Researcher: Which surface of the target, NrdH-redoxin from Bacillales, does this nanobody cover?

The target sequence is MHKIILYTQPDCPPCEYSKLFLQEHGFDFEIKDIQKDPIAKKELIKKYQSFSTPTFIIDDSVIYGFDLEKITTALNIEV

The starting nanobody is QVQLQESGGGLVQAGGSLRLSCAASERKFRYYTVGWFRQAPGREREFLAQIALLSGFIYYAESVKDRTTISRDNAKNTVYLEMNNLNADDTGIYFCAAATPSYRITVENVDYWGQGTQVTVSS

Predicted complex (target, then binder):
């Protein structure tokens, strides 16, 4: 079981791609929309040093953008 | 590692059409955005079209959108580029490219390039 947080925003095609990927592989994840939630935006910038979406938090890993190799490694899956 | 194989190039008459294919054997191919670029002699690589394989999102370069179609066949792990009404300016090497999903693929963010397939338009 992994703890997964996905930071997103509206009008973000790679964010939608990221949701589809996680759903296809059966993972539960929390979505934090940085446009709707200013606390999430500050958290993304201050805690995770990220200025873009999507950003994946998978257990202890912070992954910027849809980086397939890093994401699959963090999830311990092969695609 | 994804290995891209283009096919469908060759000699085409002006006013004709081309249909190019880009295939890969790796299952992870379907998680990429795949695009087509071309390179005319003495020029830089020019973006033509892209398709995000999981979502189906498509973008076309404005200069070719009225005569170009990009499509996919996920069962065959293949992406197609069709372009109609060819002229001499369409002559060049056509490259398949794969990149992780983003808004737009660019030469700088491509993860894998195919070897290219020559298209020559005769008058």
């Amino acid at each position: 079981m992994h703890k997964i947080i996905l930071y997103t925003q509206p009008d973000c095609p790679p964010c939608e791609y990221s949701k589809l990927f996680l759903q296809e592989h059966g993972f539960d994840f929390e979505i934090k929309d940085i446009q709707k939630d200013p606390i999430a935006k500050k958290e993304l910038i201050k805690k995770y040093q990220s200025f873009s979406t999507p950003t994946f938090i998978i257990d202890d890993s912070v992954i910027y953008g849809f980086d397939l190799e890093k994401i699959t490694t963090a999830l311990n899956i092969e695609v | 590692q994804v290995q891209l194989q283009e096919s469908g190039g060759g000699l085409v008459q002006a006013g004709g059409s081309l249909r190019l294919s880009c295939a890969a054997s790796e299952r992870k191919f379907r998680y990429y955005t795949v695009g087509w670029f071309r390179q005319a002699p003495g020029r830089e690589r020019e973006f033509l079209a892209q398709i995000a394989l999981l979502s189906g999102f498509i973008y076309y370069a404005e200069s070719v959108k009225d005569r170009t179609t990009i499509s996919r066949d996920n069962a065959k792990n293949t992406v197609y580029l069709e372009m109609n009404n060819l002229n001499a300016d369409d002559t060049g090497i056509y490259f398949c490219a794969a990149a992780t999903p983003s808004y737009r693929i660019t030469v700088e963010n491509v993860d894998y390039w195919g070897q290219g397939t020559q298209v020559t338009v005769s008058s």

Modeller: It covers a helix running from target Pro13 to His25, plus the neighbouring patch around Phe66 and Leu68. Numbering is sequential along each chain, without an antibody scheme. All structures and binding effects here are predictions from modelled interfaces, not measurements. Each variant is compared with the reference, the best design so far.

Researcher: The binder's Thr100, in CDR3, only grazes target Phe66. What is the impact of aspartate in place of Thr100?

Modeller: Predicted binding strength increases, and this becomes the reference. Asp100 packs against target Phe66 and Asp67 and hydrogen-bonds to the Leu68 backbone, while binder Lys28 gains a salt bridge to target Glu69. These gains apparently outweigh the like charge of nearby Asp67.

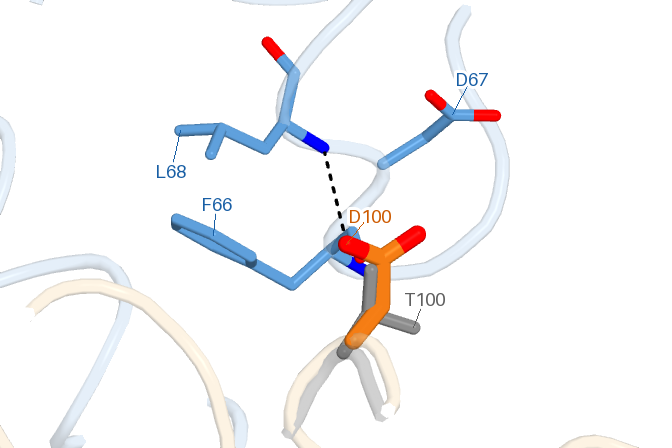
Aspartate in place of Thr100 by target Phe66, Asp67 and Leu68, with the old side chain gray, the new orange and target residues blue. Each close-up shows one of several predicted models, with close polar atoms joined by dashes; the discussion ignores those that don't recur across predictions.

Researcher: Binder Phe57 rests on target Pro13, while Thr33 and Asp111 make no steady contact. Do valine in place of Thr33, arginine in place of Phe57 and lysine in place of Asp111 together bring stronger binding?

Modeller: Yes, stronger binding is predicted, and all three are carried forward. Val33 still makes no steady contact, Arg57 rests on Pro13, and Lys111 forms a salt bridge with target Glu69. That pairing may help, but this variant cannot apportion credit.

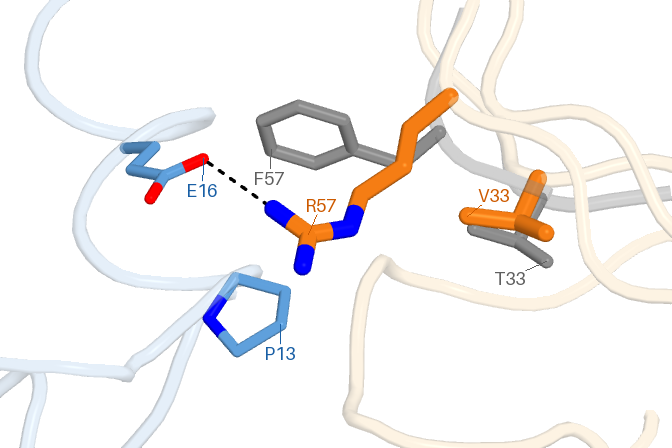
Arginine in place of Phe57 and valine in place of Thr33, with target Pro13 and Glu16.

Researcher: Binder Tyr31, in CDR1, packs against target Phe21, His25, Leu68 and Val79. It hydrogen-bonds to Glu24 and His25 and, through its backbone, to Tyr17. What does arginine in place of Tyr31 do to affinity?

Modeller: It greatly reduces predicted affinity, and no reliable bound arrangement emerges. A flexible, charged side chain probably cannot replace a ring in this largely hydrophobic site.

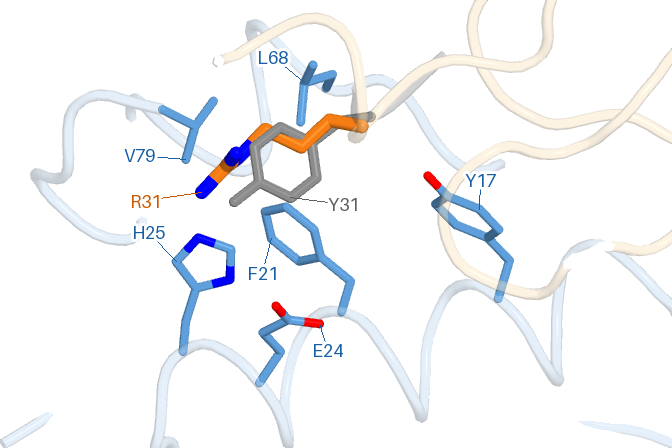
Arginine in place of Tyr31, with target Tyr17, Phe21, Glu24, His25, Leu68 and Val79.

Researcher: Beside that tyrosine, binder Tyr32 touches target Leu68, and in CDR3, Pro101 sits on target Tyr17 and Phe66. Do histidine in place of Tyr31, arginine in place of Tyr32 and leucine in place of Pro101 damage binding?

Modeller: They do; predicted binding suffers badly, and the nanobody cannot be placed with confidence. Disturbing so much ring packing could explain it, though no single mutation can be blamed.

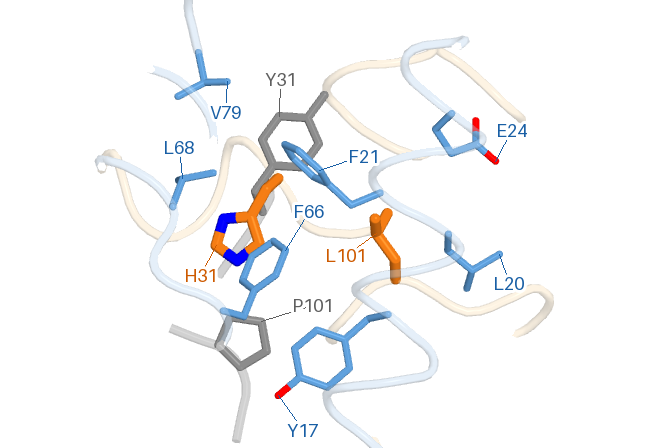
Histidine in place of Tyr31 and leucine in place of Pro101, with target residues including Tyr17, Phe21 and Phe66.

Researcher: What's phenylalanine in place of Tyr31 likely to do, given that tyrosine's packing and hydrogen bonds?

Modeller: Likely nothing to predicted binding, so Tyr31 stays. Phe31 keeps the packing and the backbone bond to target Tyr17 but loses the bonds to Glu24 and His25. The ring seems to matter more than its hydroxyl.

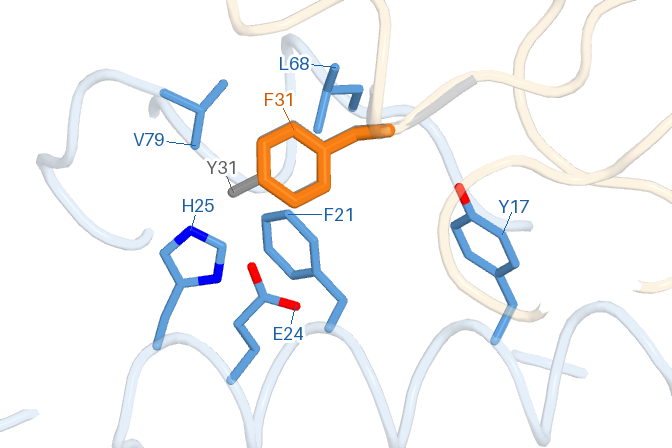
Phenylalanine in place of Tyr31, with target Tyr17, Phe21, Glu24, His25, Leu68 and Val79.

Researcher: Binder Ala52, in CDR2, lies against target Tyr17. What happens with arginine in place of Ala52?

Modeller: Predicted binding deteriorates sharply. Arg52 still touches Tyr17, and binder Ser102 gains a hydrogen bond to the target's Phe66 backbone, but Asp100 loses its hold on Phe66, Asp67 and Leu68. The long side chain probably crowds a tight spot and displaces CDR3.

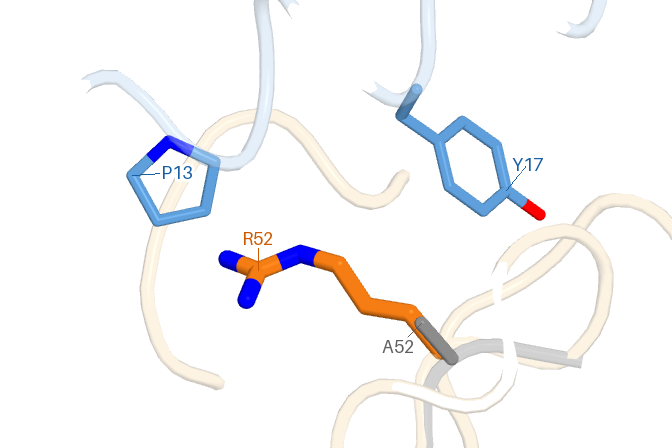
Arginine in place of Ala52, with target Pro13 and Tyr17.

Researcher: Binder Lys111 pairs with target Glu69. What is the impact of aspartate in place of Lys111?

Modeller: Predicted binding strength decreases, so the lysine stays. Asp111 has no steady target contact. This isolates one of the three earlier mutations and suggests that positive charge suits the acidic patch of target Asp67 and Glu69.

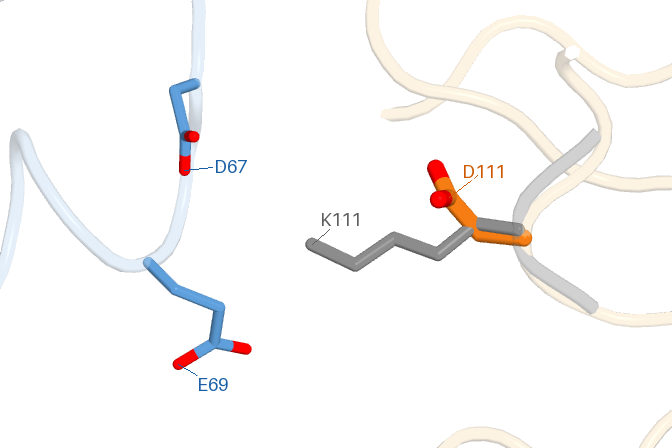
Aspartate in place of Lys111, with target Asp67 and Glu69.

Researcher: Binder Ser55 brushes target Tyr17 and Leu20, Arg57 rests on Pro13, and Ser102 grazes Pro14. Do phenylalanine in place of Ser55, tyrosine in place of Arg57 and tyrosine in place of Ser102 strengthen binding?

Modeller: No, predicted binding weakens greatly. Phe55 packs against target Glu16, Tyr17 and Leu20, while the tyrosines add no contacts. Binder Asp100 loses its packing on Phe66 and Asp67, and Lys28 its salt bridge. The combined bulk may shift the nanobody, with no one ring clearly responsible.

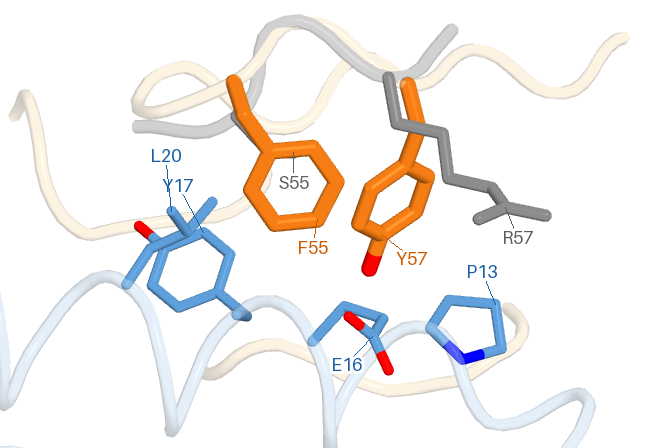
Phenylalanine in place of Ser55 and tyrosine in place of Arg57, with target Pro13, Glu16, Tyr17 and Leu20.

Researcher: Taking binder Ser102 alone, with its light touch on target Pro14, what does isoleucine in place of Ser102 do to affinity?

Modeller: It leaves predicted affinity about where it is, and the serine stays. Ile102 also only skims Pro14, so its hydrophobic surface probably finds little to bury. Binder Arg30 gains a backbone hydrogen bond to target Tyr17, without evident benefit.

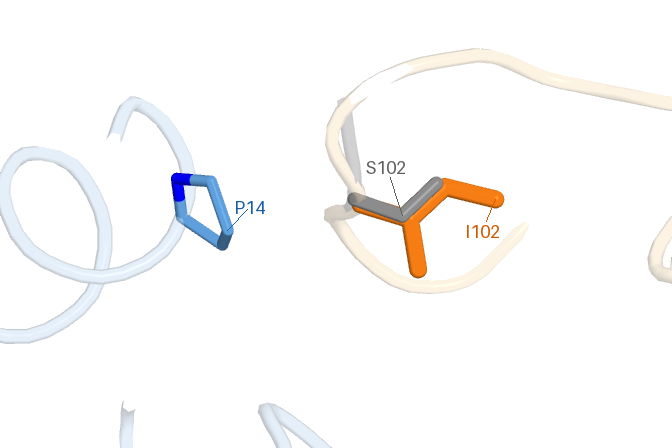
Isoleucine in place of Ser102, with target Pro14.

Researcher: Binder Asp100 packs against target Phe66 and Asp67 and bonds to the Leu68 backbone. Does asparagine in place of Asp100 damage binding?

Modeller: It doesn't; predicted binding improves, making this the reference. Asn100 keeps the packing and the hydrogen bond. Its neutral amide has much the same shape, so the likely gain is relief from repulsion by Asp67, even though binder Lys28 loses its salt bridge to Glu69.

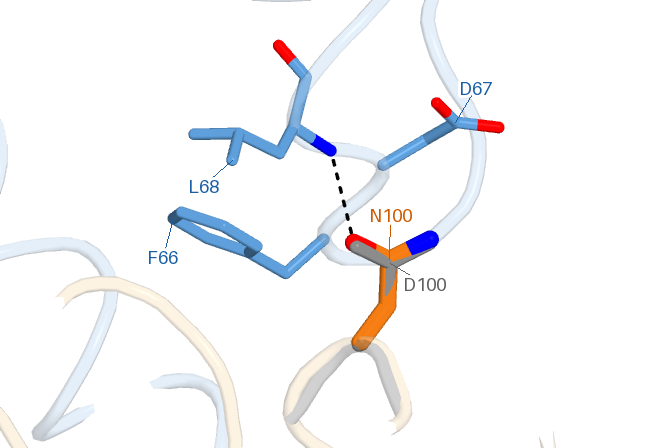
Asparagine in place of Asp100, with target Phe66, Asp67 and Leu68.

Researcher: Binder Tyr59, in CDR2, hardly reaches target Pro13. What's glutamine in place of Tyr59 likely to do?

Modeller: Predicted binding hardly moves, and the tyrosine stays. Gln59 makes no steady contact, while binder Lys28 regains its salt bridge. Position 59 appears peripheral.

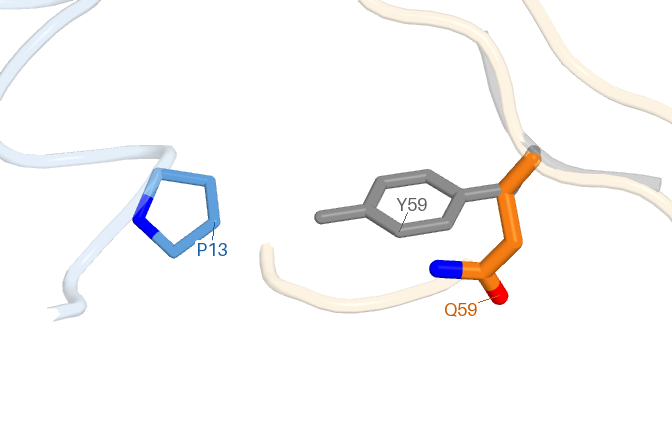
Glutamine in place of Tyr59, with target Pro13.

Researcher: Binder Tyr103, in CDR3, covers target Cys12, Pro13 and Pro14. What happens with lysine in place of Tyr103?

Modeller: Binding is expected to deteriorate. Lys103 only brushes Pro14. Prolines pack well against aromatic faces, and a thin, charged chain is probably a poor substitute.

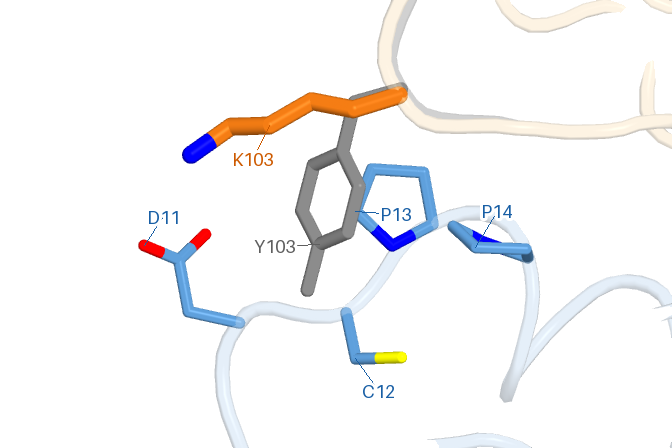
Lysine in place of Tyr103, with target Asp11, Cys12, Pro13 and Pro14.

Researcher: Binder Val33 has no steady contact, Ser55 brushes target Tyr17 and Leu20, and Asn100 holds Phe66, Asp67 and Leu68. What is the impact of threonine in place of Val33, threonine in place of Ser55 and aspartate in place of Asn100?

Modeller: Predicted binding strength decreases. Thr33 makes no steady contact, Thr55 packs on Tyr17, and Asp100 keeps the asparagine's contacts but restores like charge beside Asp67. Target Glu69 also swaps binder Lys111 for Lys28. Repulsion fits the earlier comparison at position 100, though the threonines may contribute.

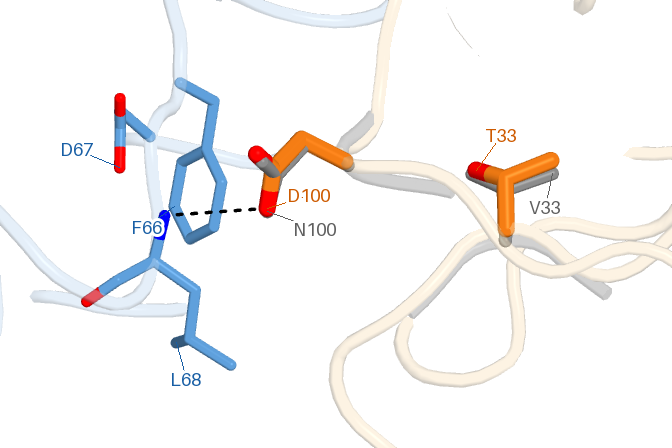
Aspartate in place of Asn100 and threonine in place of Val33, with target Phe66, Asp67 and Leu68.

Researcher: Binder Lys28 touches target Val79, Asn100 holds Phe66, Asp67 and Leu68, and Ser102 grazes Pro14. Do arginine in place of Lys28, isoleucine in place of Asn100 and proline in place of Ser102 bring stronger binding?

Modeller: No, predicted binding is far weaker. Arg28 reaches Leu68 as well as Val79, and binder Ser55 settles on target Tyr17, but Ile100 only skims Phe66 and Pro102 loses touch. Isoleucine's side chain cannot hydrogen-bond to the Leu68 backbone, a plausible cost, although proline could also distort CDR3.

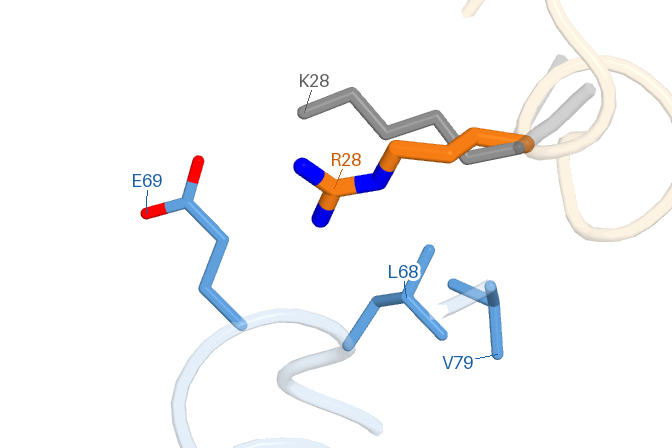
Arginine in place of Lys28, with target Leu68, Glu69 and Val79.

Researcher: Returning to binder Tyr103, over target Cys12, Pro13 and Pro14, what does leucine in place of Tyr103 do to affinity?

Modeller: It reduces predicted affinity. Leu103 packs only on Pro13. With lysine also falling short, the site seems to need a broad ring rather than hydrophobicity alone.

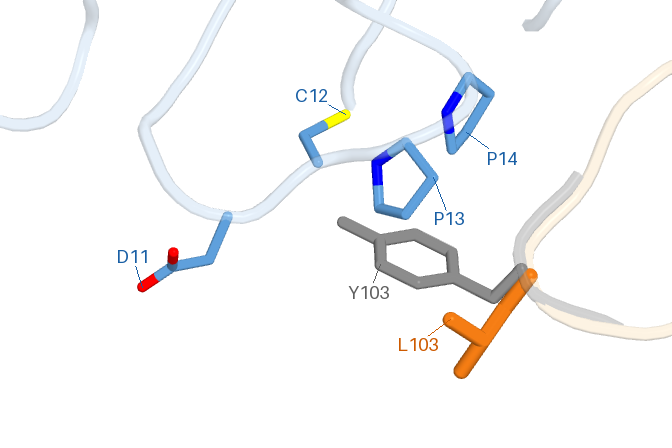
Leucine in place of Tyr103, with target Asp11, Cys12, Pro13 and Pro14.

Researcher: In the current reference, binder Tyr31 packs against target Phe21, His25 and Leu68, bonding to Glu24 and, by its backbone, Tyr17. Does phenylalanine in place of Tyr31 damage binding here?

Modeller: It doesn't; predicted binding is stable, and Tyr31 remains. Phe31 loses the Glu24 bond, keeps the rest and adds target Val79. Again the hydroxyl looks dispensable.

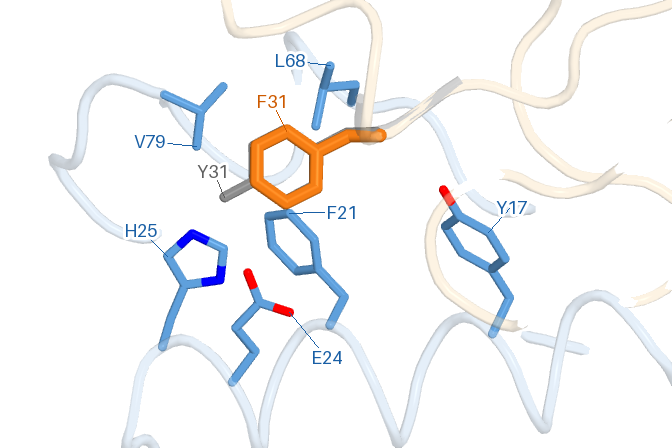
Phenylalanine in place of Tyr31, with target Tyr17, Phe21, Glu24, His25, Leu68 and Val79.

Researcher: Binder Arg57 rests on target Pro13 and now also forms a salt bridge with Glu16. What's leucine in place of Arg57 likely to do?

Modeller: Likely very little to predicted binding, so the arginine stays. Leu57 keeps the Pro13 packing without the salt bridge, which may be too exposed to water to be worth much.

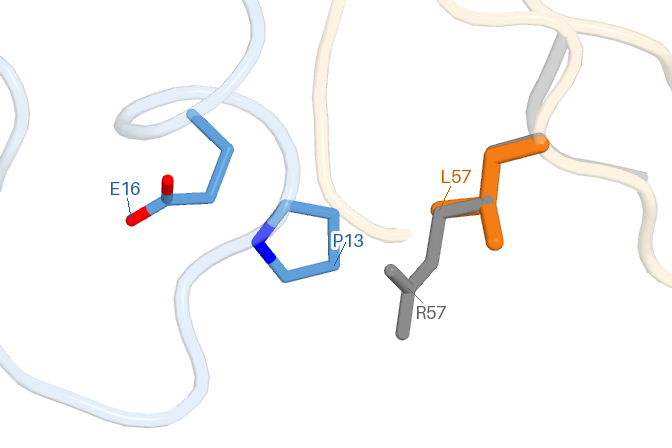
Leucine in place of Arg57, with target Pro13 and Glu16.

Researcher: And what happens with glutamate in place of Arg57, at that same spot by target Pro13 and Glu16?

Modeller: Predicted binding stays about level, and the reference stands. Glu57 loses the salt bridge and hardly touches Pro13, so neither contact appears essential.

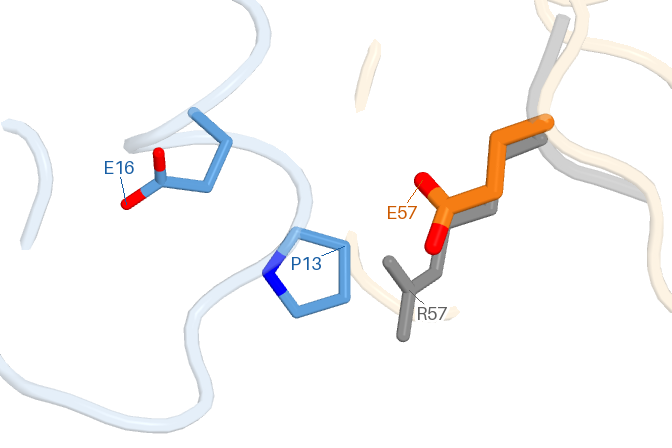
Glutamate in place of Arg57, with target Pro13 and Glu16.

Researcher: Which design is best overall?

Modeller: The one with valine in place of Thr33, arginine in place of Phe57, asparagine in place of Thr100 and lysine in place of Asp111. It is predicted to bind far better than the start, with a confidently modelled interface.

Its sequence is QVQLQESGGGLVQAGGSLRLSCAASERKFRYYVVGWFRQAPGREREFLAQIALLSGRIYYAESVKDRTTISRDNAKNTVYLEMNNLNADDTGIYFCAAANPSYRITVENVKYWGQGTQVTVSS

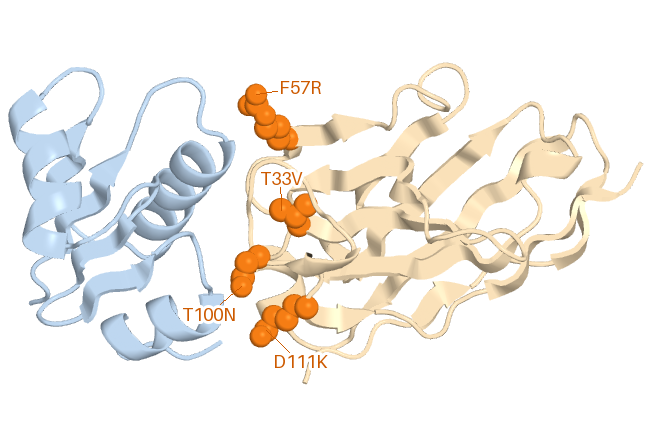
The final complex, with the target pale blue, the binder pale orange and side chains that differ from the start as orange spheres.

Researcher: What does this target want from a binder?

Modeller: The predictions favor tyrosine or phenylalanine at binder position 31, against target Phe21, His25 and Leu68, and tyrosine at 103, over Cys12 and the prolines. At 100 they favor a neutral amide that bonds to the Leu68 backbone, and at 111 a positive charge facing Glu69. Binder Ala52, Leu54 and Pro101 surround target Tyr17, and 52 seems best kept small; Leu54 and Pro101 are never changed alone, so their importance is inferred from contacts.

Binder positions 57, 59 and 102 tolerate the single mutations tried, without gain. The predictions argue against arginine at 31 or 52, lysine or leucine at 103, negative charge at 100 or 111, and adding rings at 55, 57 and 102 together.